# Substitutions in a minibinder against an MPN domain-containing protein

The target was an MPN domain-containing protein from Alphaproteobacteria, possibly a single domain of it, and the binder was a 63-residue minibinder.

Target sequence: MRNKQVLSSWSAVIDYCHAAMAHETKEQFRILFLDKRNTLIADEVQQQGTIDHTPVYPREVVKRALELSATALILVHNHPSGDPTPSRADIDMTKLIAEAAKPLGIALHDHVIIGKDGHVSLKGLRLF

Starting binder sequence: SPFSEEEIRAEIAEMYPALVAQLKFMMGAGGEDDDDFLSNPEARQRLAEMIQTFIQIILQQQQ

All structures and changes in binding described here were computed, and none was measured.

The site centered on a target helix bearing positively charged Arg59 and Lys63, hydrophobic Val62 and Leu66, and negatively charged Glu67. Beside it, target Ala100 and the loop of Pro103, Leu104 and Gly105 offered nonpolar surface and backbone groups for hydrogen bonding. Target Lys36, Ser69 and Thr71 formed a more polar patch.

The binder met this surface mainly through its first and third helices. Each variant was made from, and compared with, the best design up to that point, called the parent sequence.

## Met26Tyr

Met26Tyr was predicted to be unfavorable for binding. In the binder's first helix, Met26 had rested against target Leu104 and Gly105. The variant could not be placed reliably, so the tyrosine's contacts were unknown. A flexible, nonpolar methionine may follow the contour of this loop better than a rigid ring with a polar tip. Met26 was kept.

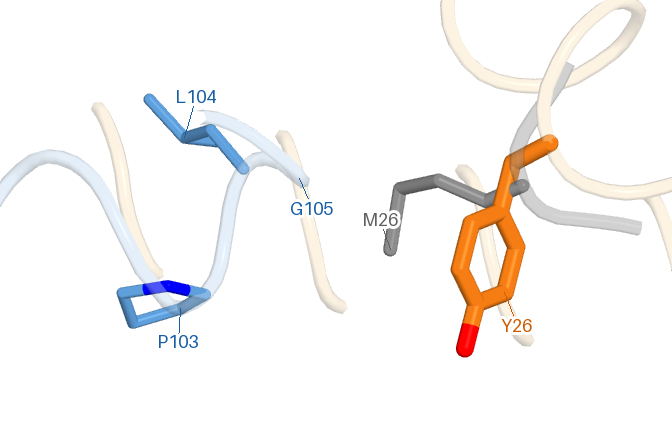
Met26Tyr beside target Pro103, Leu104 and Gly105, with the old side chain in gray, the new one in orange and target residues in blue. Throughout, dashed lines are the polar contacts of just the one model drawn; the text goes by what most predictions agree on, which may be fewer bonds.

## Ile57Tyr

The Ile57Tyr variant's affinity was estimated to be far lower than that of the parent sequence. Ile57, in the binder's third helix, had packed against target Arg59 and Ala100. Although arginine ends in a charge, its hydrocarbon stem can make a good partner for an aliphatic residue. No dependable structure emerged for the variant, but tyrosine was plausibly too long for the space. The substitution was dropped.

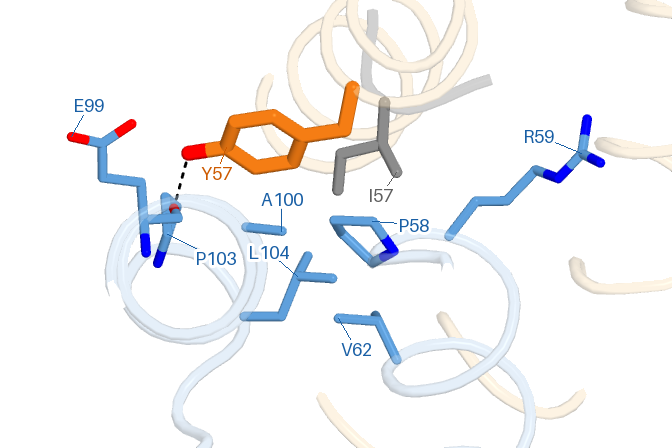
Binder Ile57Tyr among target Pro58, Arg59, Val62, Ala100 and Leu104.

## Leu19Trp

Much weaker binding was computed for Leu19Trp. Leu19, in the binder's first helix, had only grazed target Leu66 and Leu104. Light contact does not guarantee room for a much larger residue, and tryptophan's double ring may have crowded the interface or the binder's own helices. The variant's placement was too uncertain to tell, and leucine stayed.

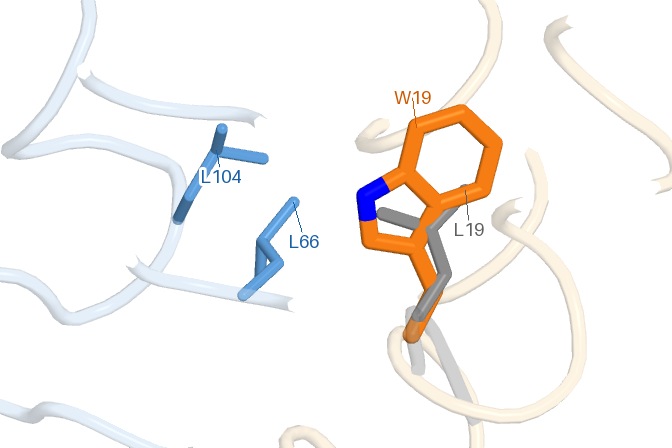
Leu19Trp laid onto the parent's pose, near target Leu66 and Leu104.

## Glu7Asp

With Glu7Asp, the binder was predicted to hold the target about as tightly as the parent sequence did. Neither residue made a lasting target contact from this position in the first helix. Aspartate keeps the negative charge while shortening the side chain by a carbon, which probably mattered little away from the interface. The parent sequence was retained.

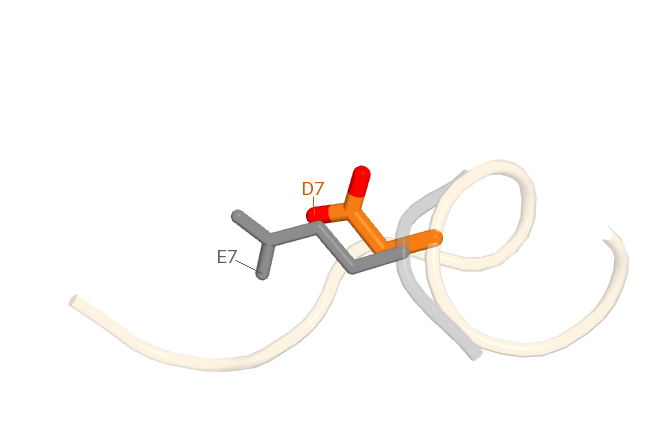
Glu7Asp on the binder, with no target residue near enough to be drawn.

## Met26Asn

Met26Asn underperformed the parent sequence in predicted binding. It replaced the methionine lying on target Leu104 and Gly105 with a short polar amide, whose contacts could not be established. Since both a larger and a smaller replacement had now lost ground, nonpolar reach and flexibility seemed more important here than size alone. Methionine again stayed.

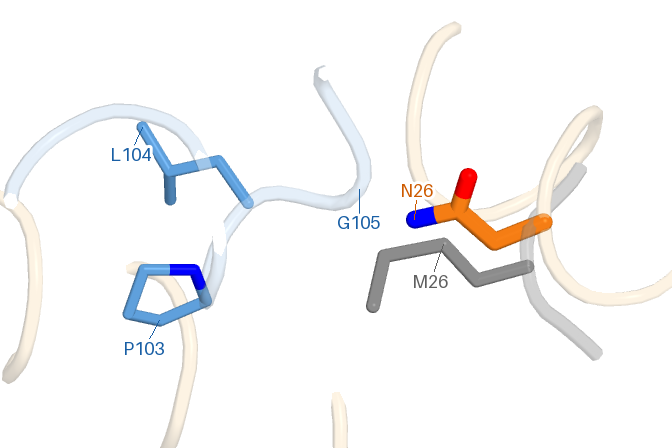
Met26Asn next to target Pro103, Leu104 and Gly105.

## Glu11Tyr

The Glu11Tyr variant's modelled binding was judged worse than that of the parent sequence. From the binder's first helix, Glu11 had formed salt bridges with target Arg59 and Lys63. The variant gave no trustworthy arrangement, but a neutral tyrosine cannot supply that charge pairing, which was the likely cost. Glu11 was retained.

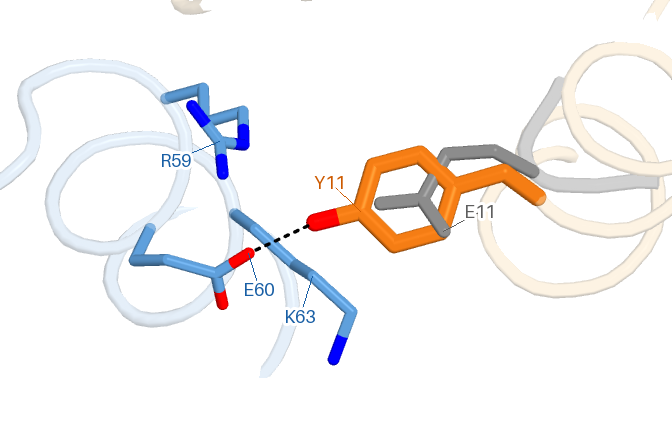
Glu11Tyr with target Arg59, Glu60 and Lys63.

## Leu19Tyr/Ile57Ala

Leu19Tyr/Ile57Ala was predicted to be strongly unfavorable for binding. Binder Leu19 had brushed target Leu66 and Leu104, while binder Ile57 had leaned on target Arg59 and Ala100. Neither replacement could be located with confidence. Tyrosine may have put a hydroxyl in nonpolar surroundings, and alanine may have left a gap, but the loss could not be assigned to either alone. Both were discarded.

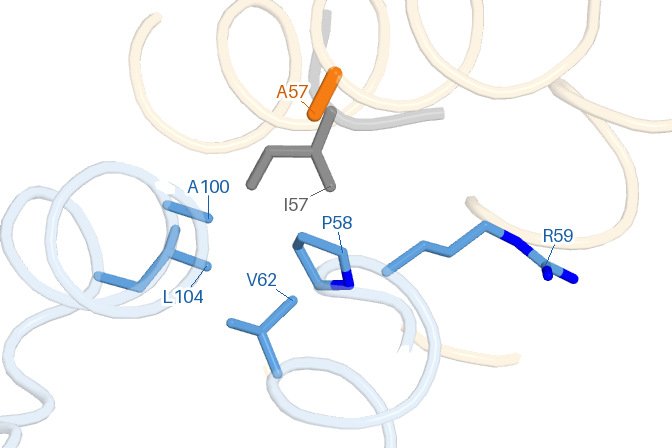
Ile57Ala from the double variant, laid onto the parent's pose near target Arg59, Val62 and Ala100.

## Gln61Lys

Affinity was estimated to be lower for Gln61Lys than for the parent sequence. Near the end of the binder's third helix, Gln61 had touched target Tyr57, Pro58 and Arg59 and hydrogen-bonded to the backbone of that arginine. The lysine's position was unresolved. Exchanging a neutral amide for a positive charge beside an arginine could have both broken the hydrogen bond and added repulsion. Gln61 stayed.

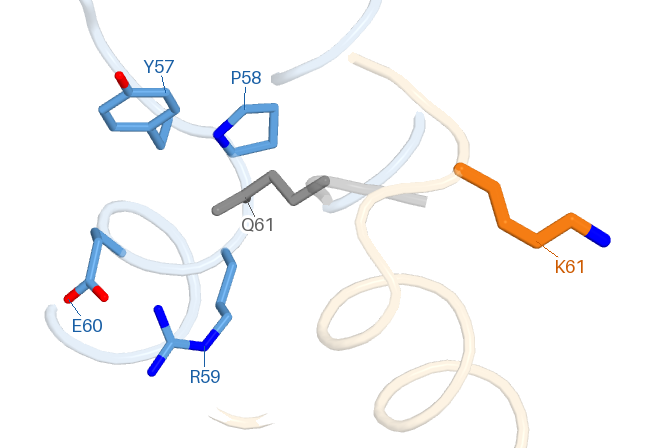
Gln61Lys superimposed on the parent's pose, with target Tyr57, Pro58, Arg59 and Glu60.

## Phe54Tyr

Much tighter binding was computed for Phe54Tyr. In the binder's third helix, Phe54 had made only glancing contact with target Val62, Lys63, Leu66 and Leu104, whereas Tyr54 packed against target Leu66. Elsewhere, binder Glu11 lost its salt bridge to target Lys63, and binder Gln61 lost contact with target Pro58.

Tyrosine adds only a hydroxyl to the ring. It may have seated the ring better against the target helix, but no hydrogen bond from it to the target was seen, and the contacts did not fully explain so large a gain. This variant became the parent sequence.

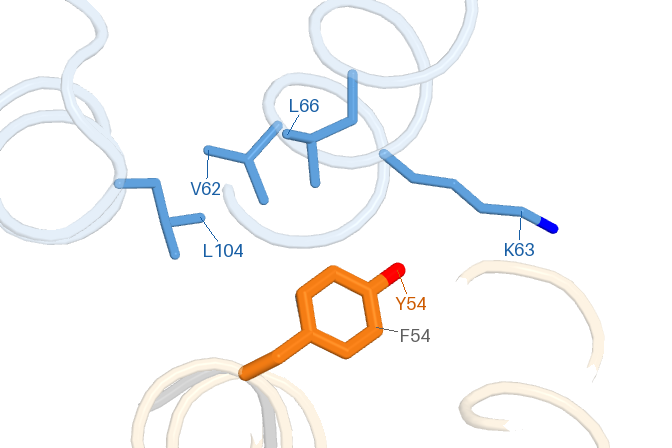
Phe54Tyr among target Val62, Lys63, Leu66 and Leu104.

## Phe25Arg/Tyr54Arg

With Phe25Arg/Tyr54Arg, the design was predicted to be a far looser binder than the parent sequence. Phe25, in the binder's first helix, had lain against target Lys36 and Thr71, and binder Tyr54 against target Leu66. The modelling did not settle on a complex. A charge in place of the ring beside that leucine could be costly, although this pair alone could not separate the effects of the two arginines. The parent sequence was unchanged.

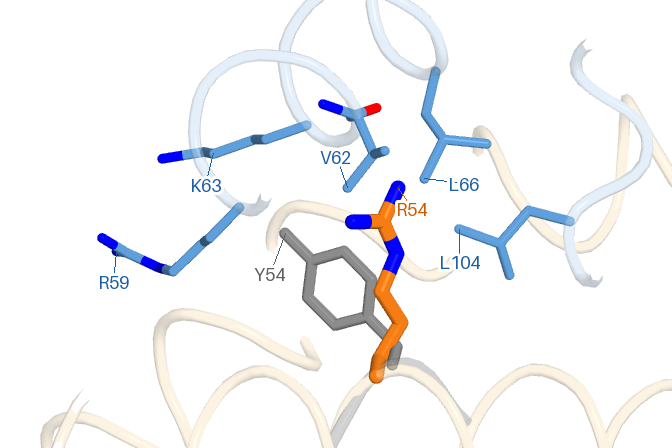
Tyr54Arg from the double variant, laid onto the parent's pose near target Val62, Lys63, Leu66 and Leu104.

## Leu19Phe

Leu19Phe roughly matched the parent sequence in predicted binding. Where binder Leu19 had skimmed target Leu66, phenylalanine packed against it, and binder Tyr54 gained contact with target Lys63. The position thus accepted a plain single ring although it had not accepted tryptophan. The added contact brought no clear benefit, however, and Leu19 was kept.

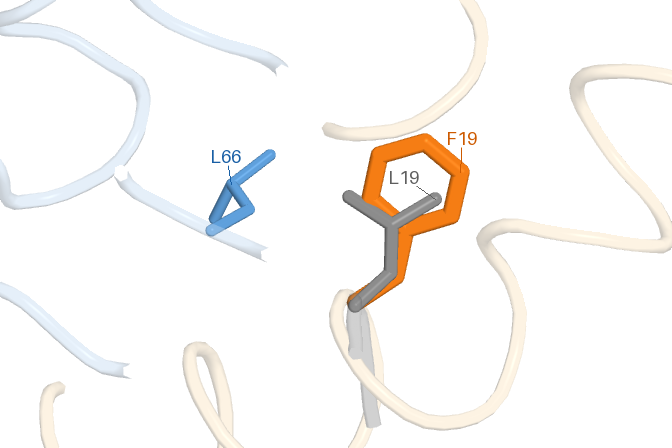
Leu19Phe beside target Leu66.

## Met15Asp

Against the parent sequence, the modelled binding of Met15Asp was judged far worse. Met15, in the binder's first helix, had stretched across target Lys63, Leu66 and Glu67. No reliable geometry was available for aspartate. Being short and charged, it probably gave up the nonpolar packing on the leucine and may have been repelled by the glutamate. Met15 remained.

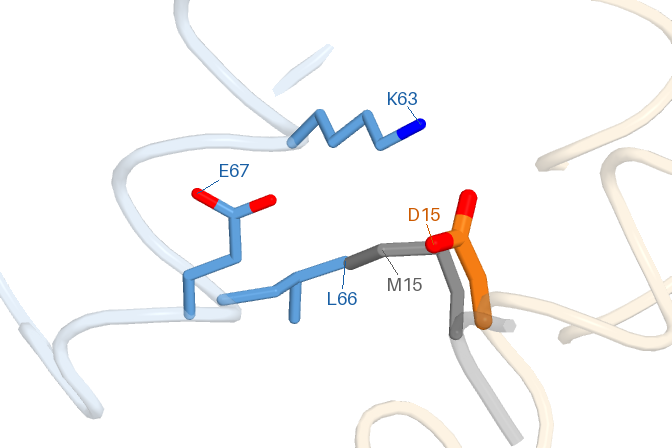
Met15Asp facing target Lys63, Leu66 and Glu67.

## Ile57Tyr in the Tyr54 background

Ile57Tyr, now made alongside binder Tyr54, was predicted to be highly unfavorable for binding. In this parent sequence, binder Ile57 had nestled against target Arg59, Val62 and Ala100. The tyrosine once more had no well-defined placement. A large loss in both backgrounds suggested a local mismatch of shape, and isoleucine was retained.

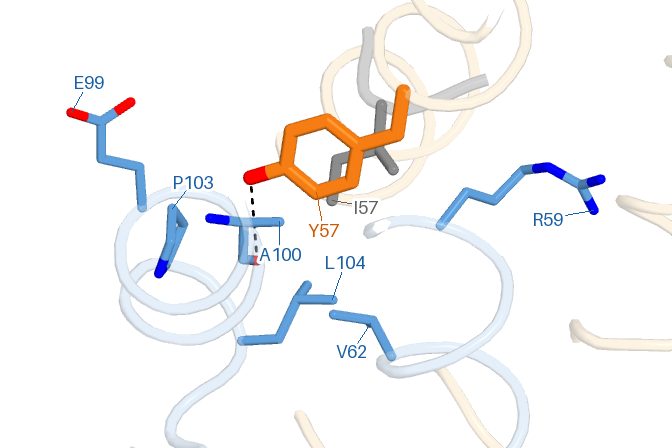
Binder Ile57Tyr with target Arg59, Val62, Glu99, Ala100, Pro103 and Leu104.

## Phe25Arg

The Phe25Arg variant's affinity was estimated to be higher than that of the parent sequence. Binder Phe25 had contacted target Lys36 and Thr71, while Arg25 lay against target Ser69. This polar patch may suit a long, water-compatible side chain better than a hydrophobic ring, though no new salt bridge or hydrogen bond accounted for the gain.

The result also pointed to Tyr54Arg as the damaging member of the earlier pair, showing how one substitution can hide another's benefit. Arg25 was carried forward with Tyr54.

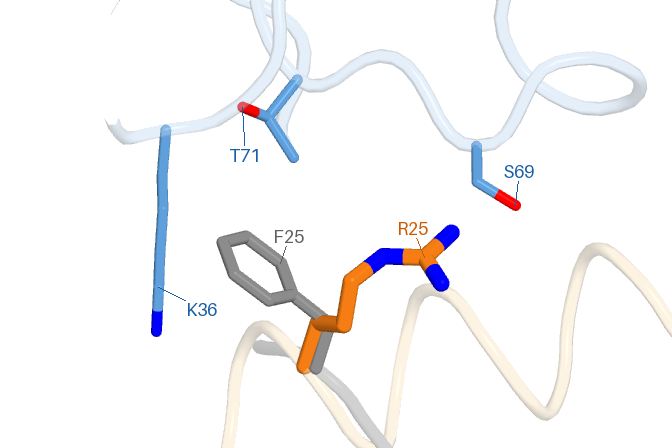
Phe25Arg near target Lys36, Ser69 and Thr71.

## Gln22Thr

Weaker binding was computed for Gln22Thr. From the binder's first helix, Gln22 had touched target Leu66 and hydrogen-bonded to the backbone of target Leu104 and Gly105. Threonine kept the Leu66 contact but lost the hydrogen bonds, presumably because it was too short to reach the loop. Binder Arg25 also shifted from target Ser69 to Thr71, and binder Met26 lost contact with target Leu104. Gln22 was kept.

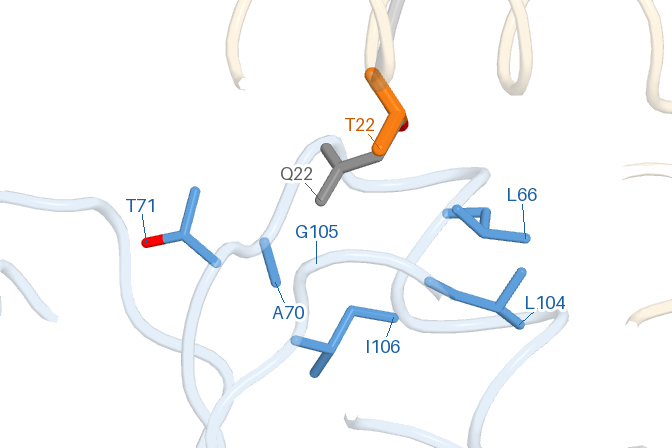
Gln22Thr with target Leu66, Ala70, Leu104 and Gly105.

## Phe3Val

With Phe3Val, the design was expected to bind about as tightly as the parent sequence. Phe3, in the binder's N-terminal loop, had rested on target Arg59, while the smaller valine made no persistent target contact. That packing therefore seemed to contribute little, perhaps because a terminal loop is mobile. The substitution was not adopted.

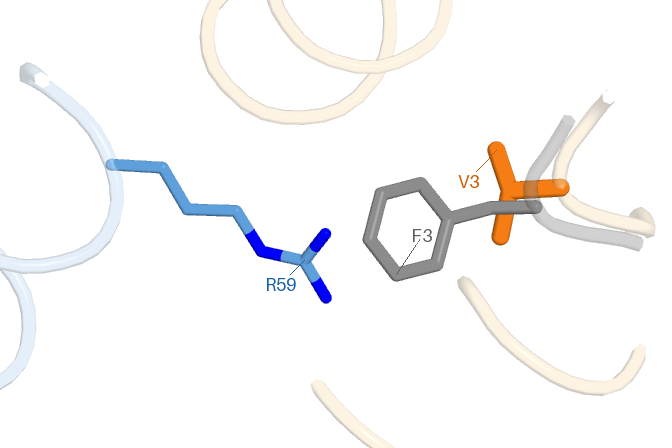
Phe3Val near target Arg59.

## Glu11Arg

Glu11Arg fell far short of the parent sequence in predicted binding. Binder Glu11 had formed a salt bridge with target Arg59 and lain against target Lys63. Although the variant's contacts could not be determined, reversing the charge probably turned attraction into repulsion. That reading agreed with the milder loss for neutral tyrosine in an earlier background. Glutamate stayed.

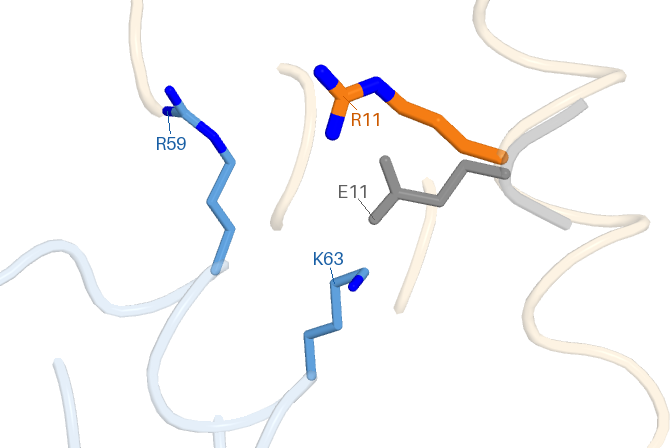
Glu11Arg beside target Arg59 and Lys63.

## Ala18Leu/Gly30Glu

The modelled binding of Ala18Leu/Gly30Glu was judged better than that of the parent sequence. In the binder's first helix, Ala18 had touched target Leu66, and the longer leucine reached target Glu67 as well. In a binder loop, Gly30 had made no stable target contact, whereas Glu30 formed a salt bridge with target Lys36.

Binder Gln22 also gained a hydrogen bond to the backbone of target Ala70, while binder Met15, Met26 and Ile58 lost contact with target Glu67, Leu104 and Arg59, respectively. Broader packing, the new charge pair or both could have produced the gain, since neither substitution was tested alone. Both entered the parent sequence.

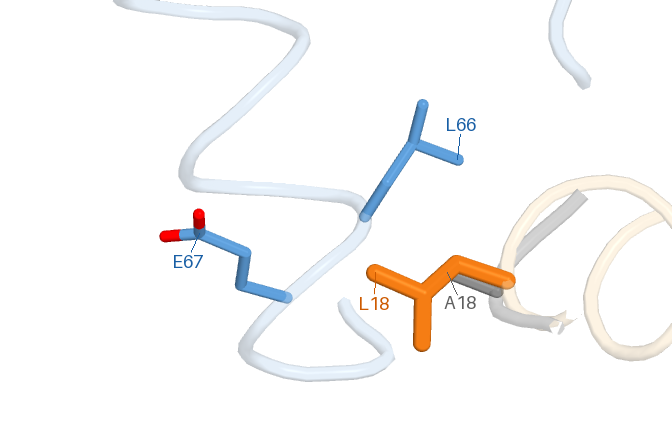
Ala18Leu from the double variant, beside target Leu66 and Glu67.

## Met50Phe/Ile57Trp

Met50Phe/Ile57Trp was predicted to be very unfavorable for binding. In the binder's third helix, Phe50 lay on target Leu104 as methionine had. Binder Trp57 kept isoleucine's contacts with target Arg59, Val62 and Ala100, reached target Pro58, and hydrogen-bonded to the backbone of target Leu96. Binder Glu11 and Glu14 gained packing against target Arg59 and Lys63, respectively, and binder Gln60 hydrogen-bonded to target Glu99.

However, binder Met15 and Leu19 both lost contact with target Leu66, and binder Gln22 lost its bond to target Ala70. The added bulk may have levered the first helix away from packing that mattered more than the new contacts. The Ile57Tyr results cast suspicion on tryptophan, but its effect was not isolated. Neither substitution was kept.

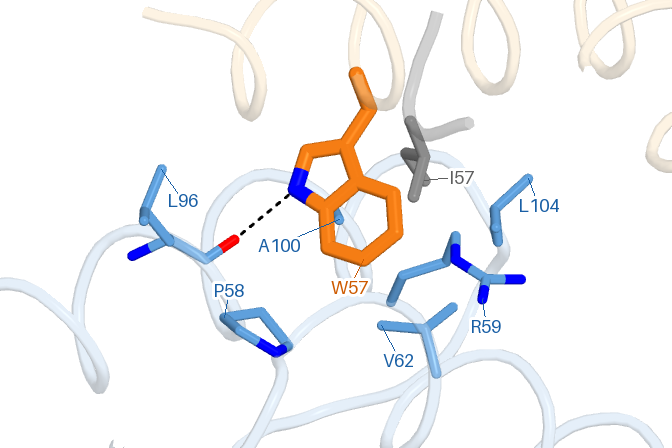
Ile57Trp from the double variant, among target Pro58, Arg59, Val62, Leu96 and Ala100.

## The final design and what the target favored

The best design carried Ala18Leu/Phe25Arg/Gly30Glu/Phe54Tyr. It was predicted to bind far better than the starting binder, and its interface was modelled with confidence.

Final binder sequence: SPFSEEEIRAEIAEMYPLLVAQLKRMMGAEGEDDDDFLSNPEARQRLAEMIQTYIQIILQQQQ

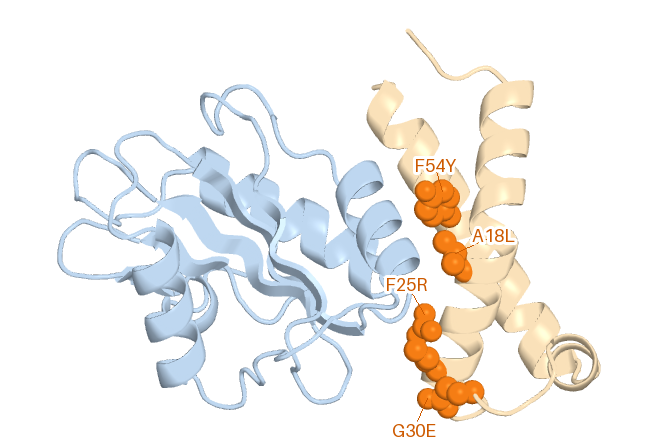
The whole final complex, with the target in pale blue, the binder in pale orange and side chains that differ from the start as orange spheres.

The predictions favored a binder that covered target Leu66 with largely nonpolar side chains, here Met15, Leu18, Leu19 and Tyr54. Tyrosine at binder position 54 gave the largest gain, and position 19 accepted leucine or phenylalanine. Compact, branched Ile57 suited the space by target Arg59, Val62 and Ala100. Along the target loop from Pro103 to Gly105, binder Met26, Met50 and Thr53 supplied packing, while binder Gln22 offered an amide long enough to reach the backbone.

Around this center, the predictions favored polar residues matched to their neighbors. These were an acid at binder position 11 and glutamine at 61, both beside target Arg59, and arginine at 25 by target Ser69. Binder Glu14 and Glu30 paired with target Lys63 and Lys36, respectively, although their individual worth was untested. Binder positions 3 and 7 were indifferent to the substitutions tried.

The predictions argued against positive charge facing target Arg59, aspartate at binder position 15, arginine at 54, tryptophan at 19, large aromatic rings at 57, polar replacements at 26 and a shortened side chain at 22. Additional contacts did not by themselves improve predicted binding, and every favored variant preserved the packing around target Leu66.